# Editing a minibinder against ubiquitin-conjugating enzyme E2 G1

The surface covered on ubiquitin-conjugating enzyme E2 G1 consists of its N-terminal helix and a group of neighboring loops, where leucines and prolines lie among polar and charged side chains. A helical minibinder of 78 residues sits across it. Nothing here is measured: the structures and all changes in binding are computed predictions.

Target sequence: MTEQSALLLRRQLAELNRNPVEGFSAGLIEDEDIYHWEVVIIGSQDTIYEGGVFKAHLTFPRDYPLRPPKLRFITDIWHPNVDKSGEVCISILHEPGEDRFGYEQPGERWLPIHTVETILISVISMLADPNGDSPANVDAAKEWRDDPNGEFKRKVTKCVRRSQETAFE

Starting binder: MNLRELTAKELIALLVYFGVDPNDKELISVLEKLYDNGNEDALVSDILSDEDFEIIEKYFSDMPDEVEEVYEEFKKAQ

Predicted complex (target, then binder):
């Protein structure tokens, strides 16, 4: 018997393969494991991440889509919203109920409508427009706020170069 | 098939399977009601109004065979 979550994920993978999205590609780490994906995110030419080839892993829970996946960069990246372990920390990947004292809008918390495509588009948008208000990497956020063209840009440029050197490994 | 007899989890899964246009605010509002109820096993008829059902029925109206086929696959997964 096939789990409901696996049916949803298999369809989303098939849709991405049939209709590729500019800026990323996705596949399974292991062919037999629909719950662990490898994605490659290309730095947009309108950002300081331009030309970067960033590999990341998506890990889906068994009760997807009721709970969000986790997205973790394997390729080193310097960004206010990516913690030092590589985990992406944006509101749409935030589990329900962790903000019990505020209100949440559809684009500001996890909702089951978020597909792999919309998650990855949000990550691409995150690269272009960091959120300094709730940083996952306070050192990157401080550098970004102080001078985005100073130490922040130097560290990002190093990550971009490294990503290009490891893209085919 | 009778959408009113589905659980919240089942209807959420169907909506996710066929996709929800992020600009379709009415359909998103229905999905939020299902999800924020918190009981995935609750019947959708206990959560949604008749107006909400009209929105869902309209969304699925041009694909009744496809919806039934996917629902049967979901039942096998249980």
């Amino acid at each position: 018997m096939t789990e409901q979550s696996a049916l949803l994920l298999r369809r989303q993978l098939a849709e991405l393969n049939r209709n590729p999205v500019e800026g990323f590609s996705a596949g399974l780490i292991e062919d037999e494991d629909i719950y662990h994906w490898e994605v490659v995110i290309i730095g947009s030419q309108d950002t300081i991440y331009e030309g970067g080839v960033f590999k990341a892993h998506l890990t889906f829970p068994r009760d997807y889509p009721l709970r969000p996946p986790k997205l973790r960069f394997i390729t080193d990246i310097w960004h206010p919203n990516v913690d030092k372990s590589g985990e992406v920390c944006i509101s749409i990947l935030h589990e329900p109920g962790e903000d019990r004292f505020g209100y949440e809008q559809p684009g500001e918390r996890w909702l089951p409508i978020h597909t792999v495509e919309t998650i990855l588009i949000s990550v691409i948008s995150m690269l272009a427009d960091p959120n300094g208000d709730s940083p996952a990497n306070v050192d990157a956020a401080k550098e970004w706020r102080d001078d985005p063209n100073g130490e922040f840009k130097r560290k990002v440029t190093k990550c971009v170069r490294r990503s290009q050197e490891t893209a085919f490994e | 098939m009778n959408l009113r007899e589905l659980t919240a989890k089942e209807l959420i899964a169907l909506l996710v399977y066929f996709g929800v246009d992020p600009n379709d605010k009415e359909l998103i509002s229905v999905l939020e009601k299902l999800y924020d109820n918190g009981n995935e096993d609750a019947l959708v008829s206990d959560i949604l109004s008749d107006e909400d059902f009209e929105i869902i029925e309209k969304y699925f109206s041009d694909m009744p065979d496809e919806v039934e086929e996917v629902y049967e696959e979901f039942k096998k997964a249980q």

Binder helix 1 places I12, V16 and Y17 against target L8, R11, P65, L66 and P112. Helix 2 lies along the target loops carrying L66, P96 and R109 through I113, while helix 4 meets the target's N-terminal end. Each variant is made from, and compared with, the best design so far, called the incumbent.

## E32R + D36K

Reversing two charges on helix 2 with E32R + D36K makes no appreciable difference to the prediction. Binder E32 and D36 both form salt bridges with target R109. The new R32 pairs with target E108 instead and still rests on L111, while K36 finds no lasting partner. The new salt bridge may compensate for those lost. The starting design remains the incumbent.

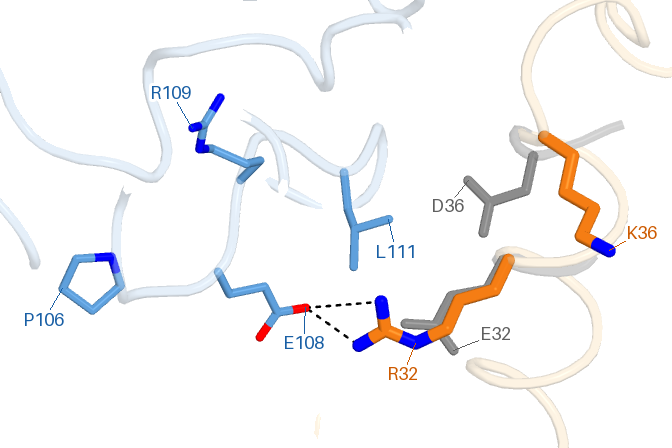
E32R + D36K beside target E108, R109 and L111, with old side chains in gray, new ones in orange and target residues in blue. Dashes in these pictures mark polar contacts in a single prediction; the description keeps to bonds found in a majority of the models.

## K9R + K25E

K9R + K25E leaves the calculation indifferent, so the incumbent stays. On helix 1, binder K9 only grazes target Q4, and arginine adds an equally faint touch on L66. Position 25, on helix 2, has no stable contact with either charge. Neither side chain seems engaged enough for these edits to matter.

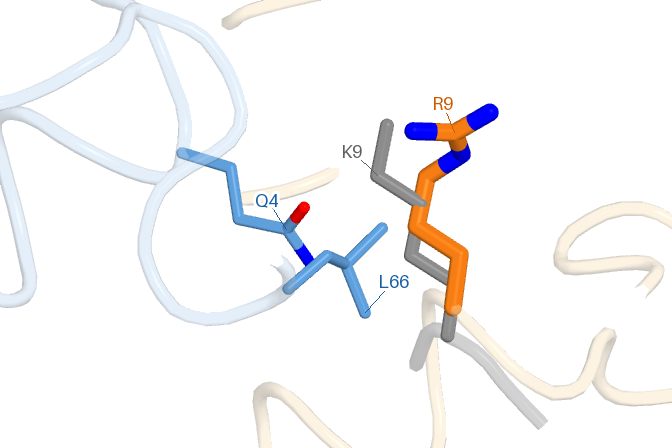
K9R near target Q4 and L66.

## Y35W

Y35W, on helix 2, is expected to hurt badly. The binder's tyrosine lies against target L66, P96, L111 and P112 and hydrogen-bonds to the backbone of L66. Tryptophan keeps those neighbors and adds target W110, but loses the hydrogen bond. Extra nonpolar contact appears to be a poor exchange for a well-placed polar group.

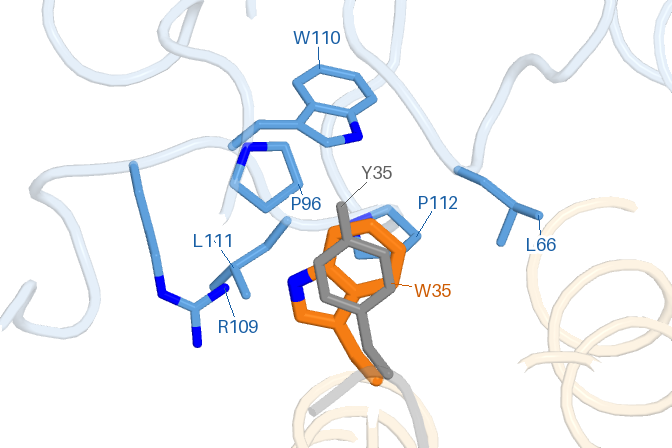
Y35W among target L66, P96, W110, L111 and P112.

## E32L + D36F

The calculation strongly disfavors E32L + D36F. Binder L32 still touches target L111, and F36 reaches P96 and L111, but the salt bridges to R109 disappear. Binder E40 also ends up near the like-charged target D63. Leaving this charged loop with no ionic partner may cost more than the new packing returns, although this variant cannot separate the two edits.

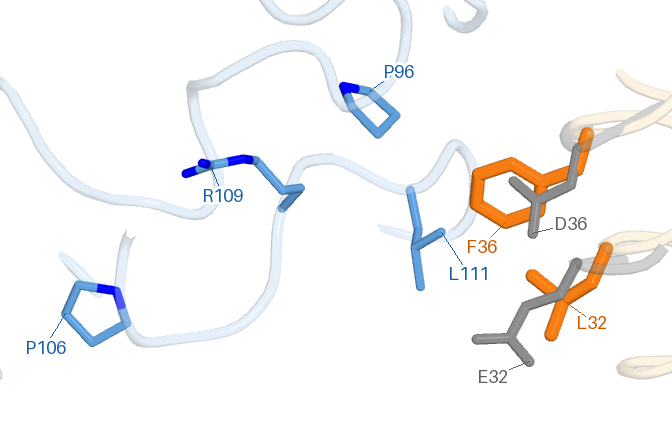
E32L + D36F with target P96, R109 and L111.

## I12F + V16W

Enlarging two helix 1 residues with I12F + V16W is expected to do considerable harm. Binder F12 keeps the isoleucine's contacts with target L66 and P112. W16 retains the valine's contacts with target L8 and P65, leaves P112, and spreads to Q12, Y64, I113 and T115, hydrogen-bonding to Y64 and the H114 backbone.

Meanwhile, binder Y17, L31 and Y35 lose their packing against target L8, P112 and L66, respectively. The added bulk probably props the surfaces apart, which shows why an edit must be judged across the whole interface.

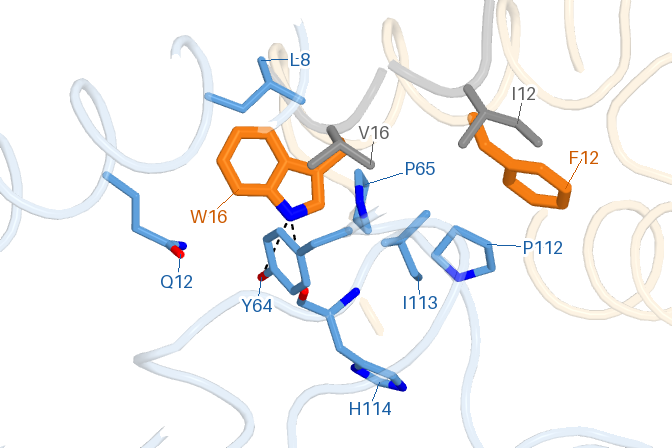
I12F + V16W against target L8, Q12, Y64, P65, P112 and H114.

## Y17M + E40D

Y17M + E40D is heavily disfavored. On helix 1, methionine preserves the packing against target L8 and R11 and adds L7, but the backbone hydrogen bond linking Y17 to R11 is gone. In a binder loop, the shorter D40 lets go of target L66, which binder K9 now contacts. Either loss could be responsible.

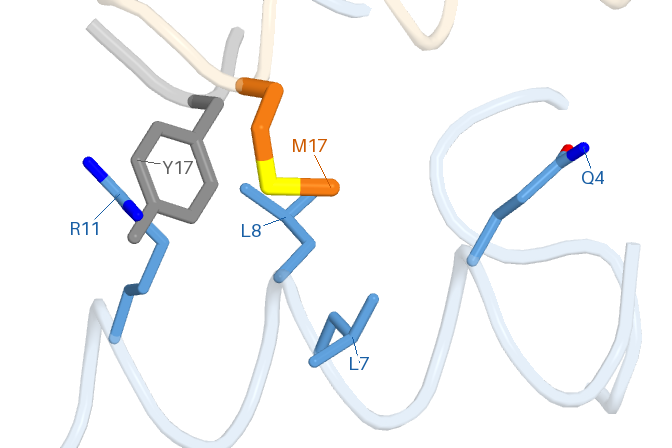
Y17M next to target L7, L8 and R11.

## L31W

On helix 2, L31W is expected to hurt. Tryptophan meets the same target residues as leucine, P112 and I113, but its surroundings rearrange: binder P22 replaces V20 against target I113, and binder Y35 picks up target W110. The larger ring seems to disturb its neighbors without finding a new partner of its own.

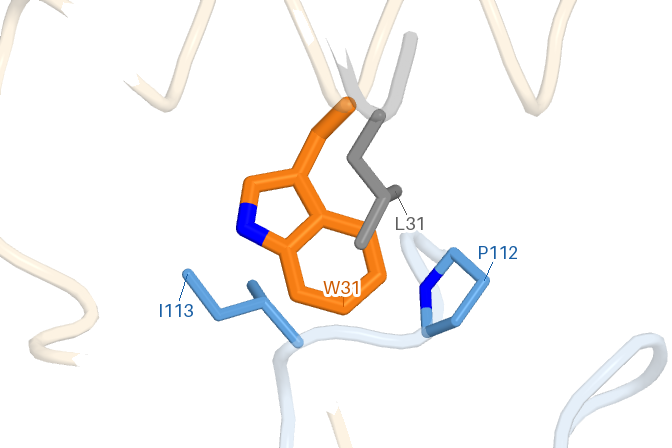
L31W against target P112 and I113.

## E32W + Y35V

E32W + Y35V is disfavored by a wide margin. Binder W32 trades the salt bridge with target R109 for packing along P106 and R109, and keeps L111. V35 retains only target P112, giving up the tyrosine's hydrogen bond and its reach to L66, P96 and L111. Given Y35W, position 35 is a likely source of the damage, though W32 may contribute.

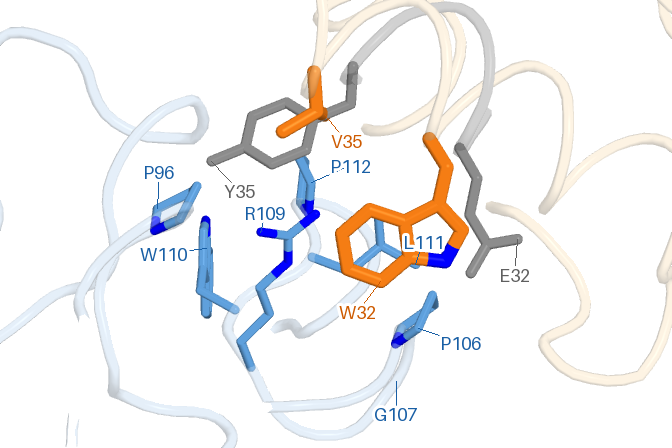
E32W + Y35V with target P96, P106, R109, L111 and P112.

## L31V

L31V is favored by the calculation and becomes the incumbent. Valine keeps the leucine's contacts with target P112 and I113 and adds L111, while binder Y35 gains target W110. That last contact also appears with L31W, so it is unlikely to explain the gain alone. More plausibly, a compact side chain lets helix 2 settle against the loop.

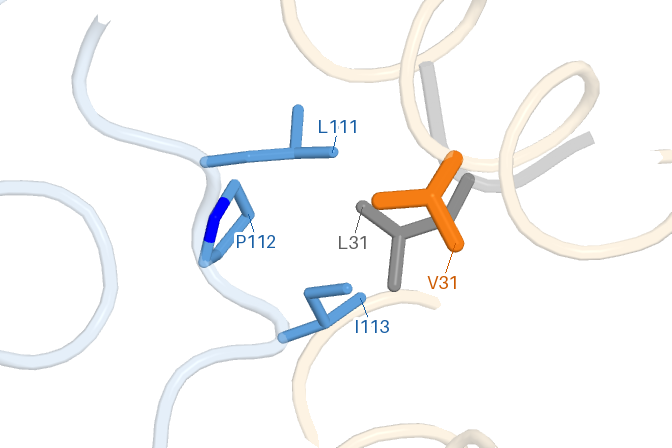
L31V beside target L111, P112 and I113.

## F74I + Q78N

At the binder's C-terminal end, F74I + Q78N is expected to help, and both edits join L31V in the incumbent. F74, on helix 4, lies against target Q4, L7 and L8, whereas isoleucine only brushes Q4 and L7. The terminal N78 turns the glutamine's faint contact with target Q4 into a hydrogen bond.

Target Q4 also gains a backbone hydrogen bond with binder K9 and packing from A77, and binder Y17 reaches target L7. These gains apparently outweigh the contacts lost, which include binder V16 with target P65 and binder Y35 with target W110. The credit belongs to the pair.

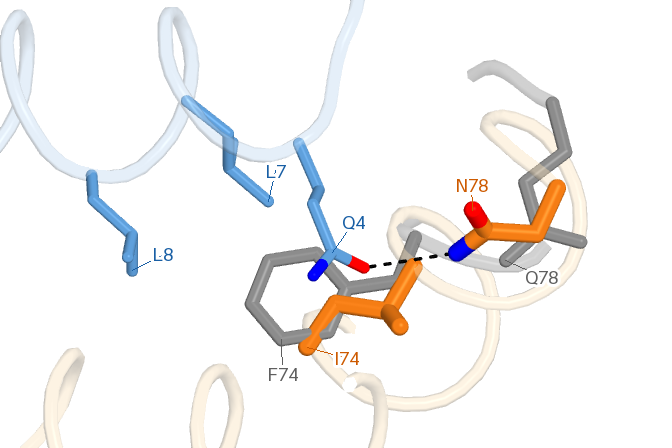
F74I + Q78N along target Q4, L7 and L8.

## N37S

N37S, on helix 2, comes out about even and is not kept. The binder's asparagine just skims target F101, and serine has no persistent contact. Binder V16 exchanges target L8 for P112, and binder E32 regains a salt bridge to target R109, with no evident net effect. Position 37 looks peripheral.

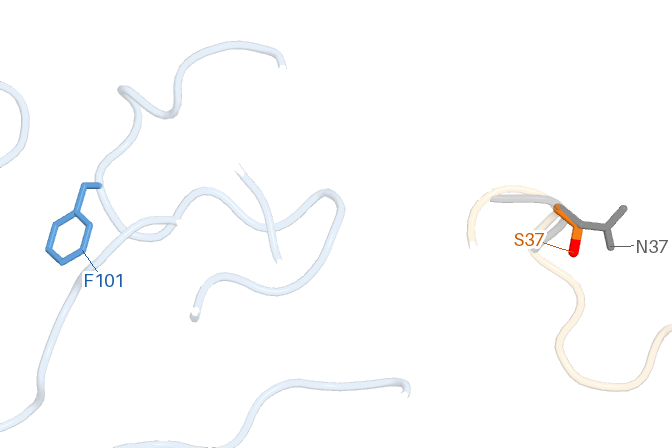
N37S near target F101.

## N78Y

The calculation disfavors N78Y. Tyrosine finds no stable place on the target, and the hydrogen bonds to target Q4 from both binder N78 and K9 vanish. Closer packing of binder I74 on Q4 does not make up the difference. This suggests that the small terminal amide helps organize the polar contacts there.

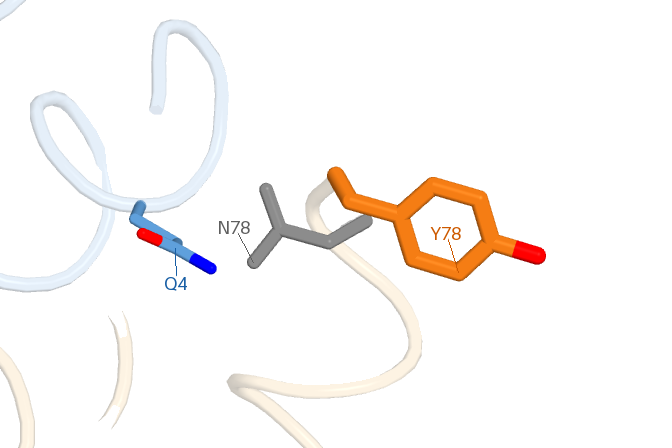
N78Y beside target Q4.

## K9L + E10L

K9L + E10L, on helix 1, is expected to hurt severely. In the incumbent, binder K9 has a backbone hydrogen bond with target Q4, and E10 lightly touches the same residue. With both leucines, the binder cannot be placed reliably on the target, so there are no new contacts to explain the result.

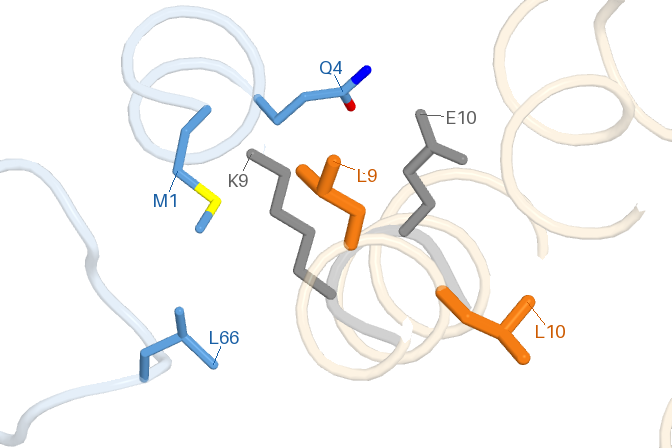
K9L + E10L with target M1, Q4 and L66.

## E32L

Taken alone, E32L is roughly neutral, and the incumbent is unchanged. In this background binder E32 rests on target L111 without a steady salt bridge. Leucine makes only glancing contact with R109 and L111, and binder V31 loses target P112.

The comparison points to D36F, or the loss of both acids together, as the trouble in E32L + D36F, though the backgrounds differ. Binder E40 approaches target D63 in both variants, so that repulsion alone is an unlikely cause.

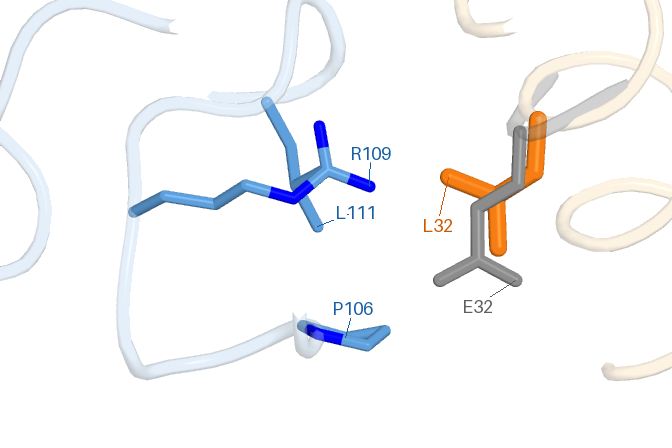
E32L near target P106, R109 and L111.

## I12T + A13E

I12T + A13E, on helix 1, is sharply disfavored. Threonine keeps target P112 but loses L66, and glutamate hardly reaches target Q4, against which alanine fits. The binder shifts, gaining contacts with target P112, I113 and H114, while binder K9 loses its bond to Q4 and Y17 leaves L7 and L8. Polar side chains may suit this close-fitting helix face poorly.

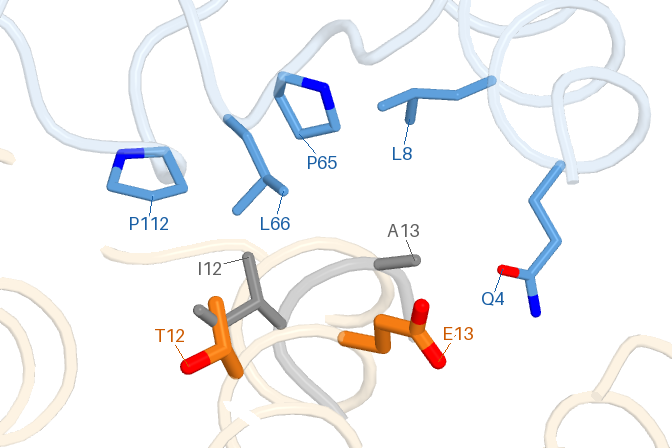
I12T + A13E among target Q4, L8, L66 and P112.

## I28F + Y35V

Together, I28F + Y35V on helix 2 are expected to hurt. Binder F28 adds target L111 to the isoleucine's contact with I113. V35 again holds only P112, losing P96 and both the packing and the hydrogen bond at L66. Binder V16 and V31 also lose target L8 and P112, respectively. The result fits a need for tyrosine at 35 and leaves the effect of F28 itself unknown.

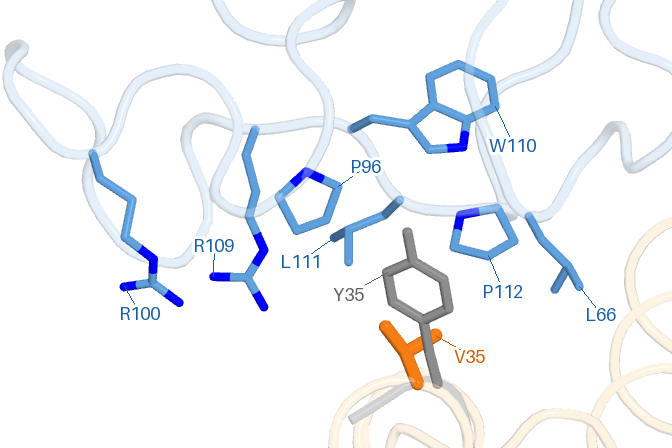
Y35V among target L66, P96, L111 and P112.

## E40K

The loop edit E40K is disfavored by the calculation. Lysine lies against target L66 just as glutamate does, and binder V16 gains target P112. A positive charge might seem attractive with target D63 nearby, but no salt bridge appears. The contacts do not account for this outcome.

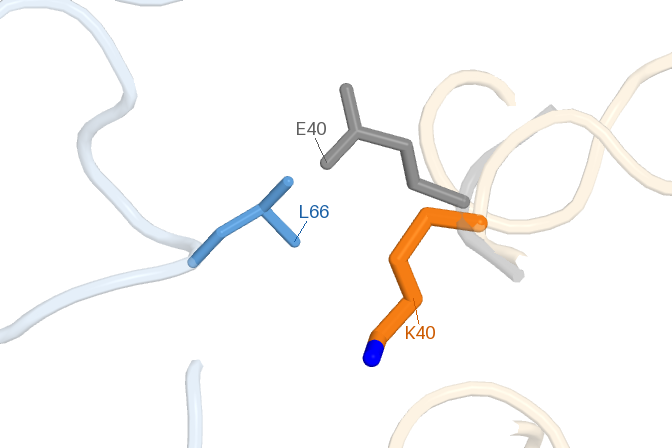
E40K next to target L66.

## The resulting design

The best design overall carries L31V + F74I + Q78N. The calculation favors it greatly over the start and models its interface with confidence.

Final binder: MNLRELTAKELIALLVYFGVDPNDKELISVVEKLYDNGNEDALVSDILSDEDFEIIEKYFSDMPDEVEEVYEEIKKAN

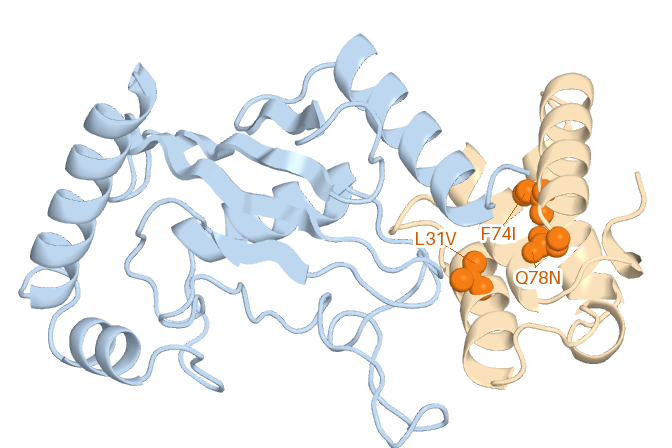
The final complex, with the target in pale blue, the binder in pale orange and the side chains of L31V + F74I + Q78N as orange spheres.

## What this target wants from a binder

Against the target loops, the predictions favor tyrosine at binder position 35, where it packs on target L66, P96 and P112 and hydrogen-bonds to the L66 backbone. Beside it, position 31 does best with a compact valine against target P112 and I113, with binder V20 and I28 also covering I113.

On helix 1, they favor keeping the modest nonpolar I12, A13 and V16, along with Y17 against target L7, L8 and R11, although these were edited only in pairs. Around target Q4, they favor hydrogen bonds from binder K9 and a terminal asparagine, accompanied by I74. Glutamate remains the preferred residue at 40. Position 32 is tolerant, but the favored and neutral designs all keep a salt bridge from helix 2 to target R109 or E108.

The predictions argue against replacing Y35, putting large rings at 31, at 78 or at 12 and 16 together, making 12 and 13 both polar, and turning the charged pairs at 9 and 10 or at 32 and 36 hydrophobic. On this surface, they reward close fit and well-placed hydrogen bonds over added bulk.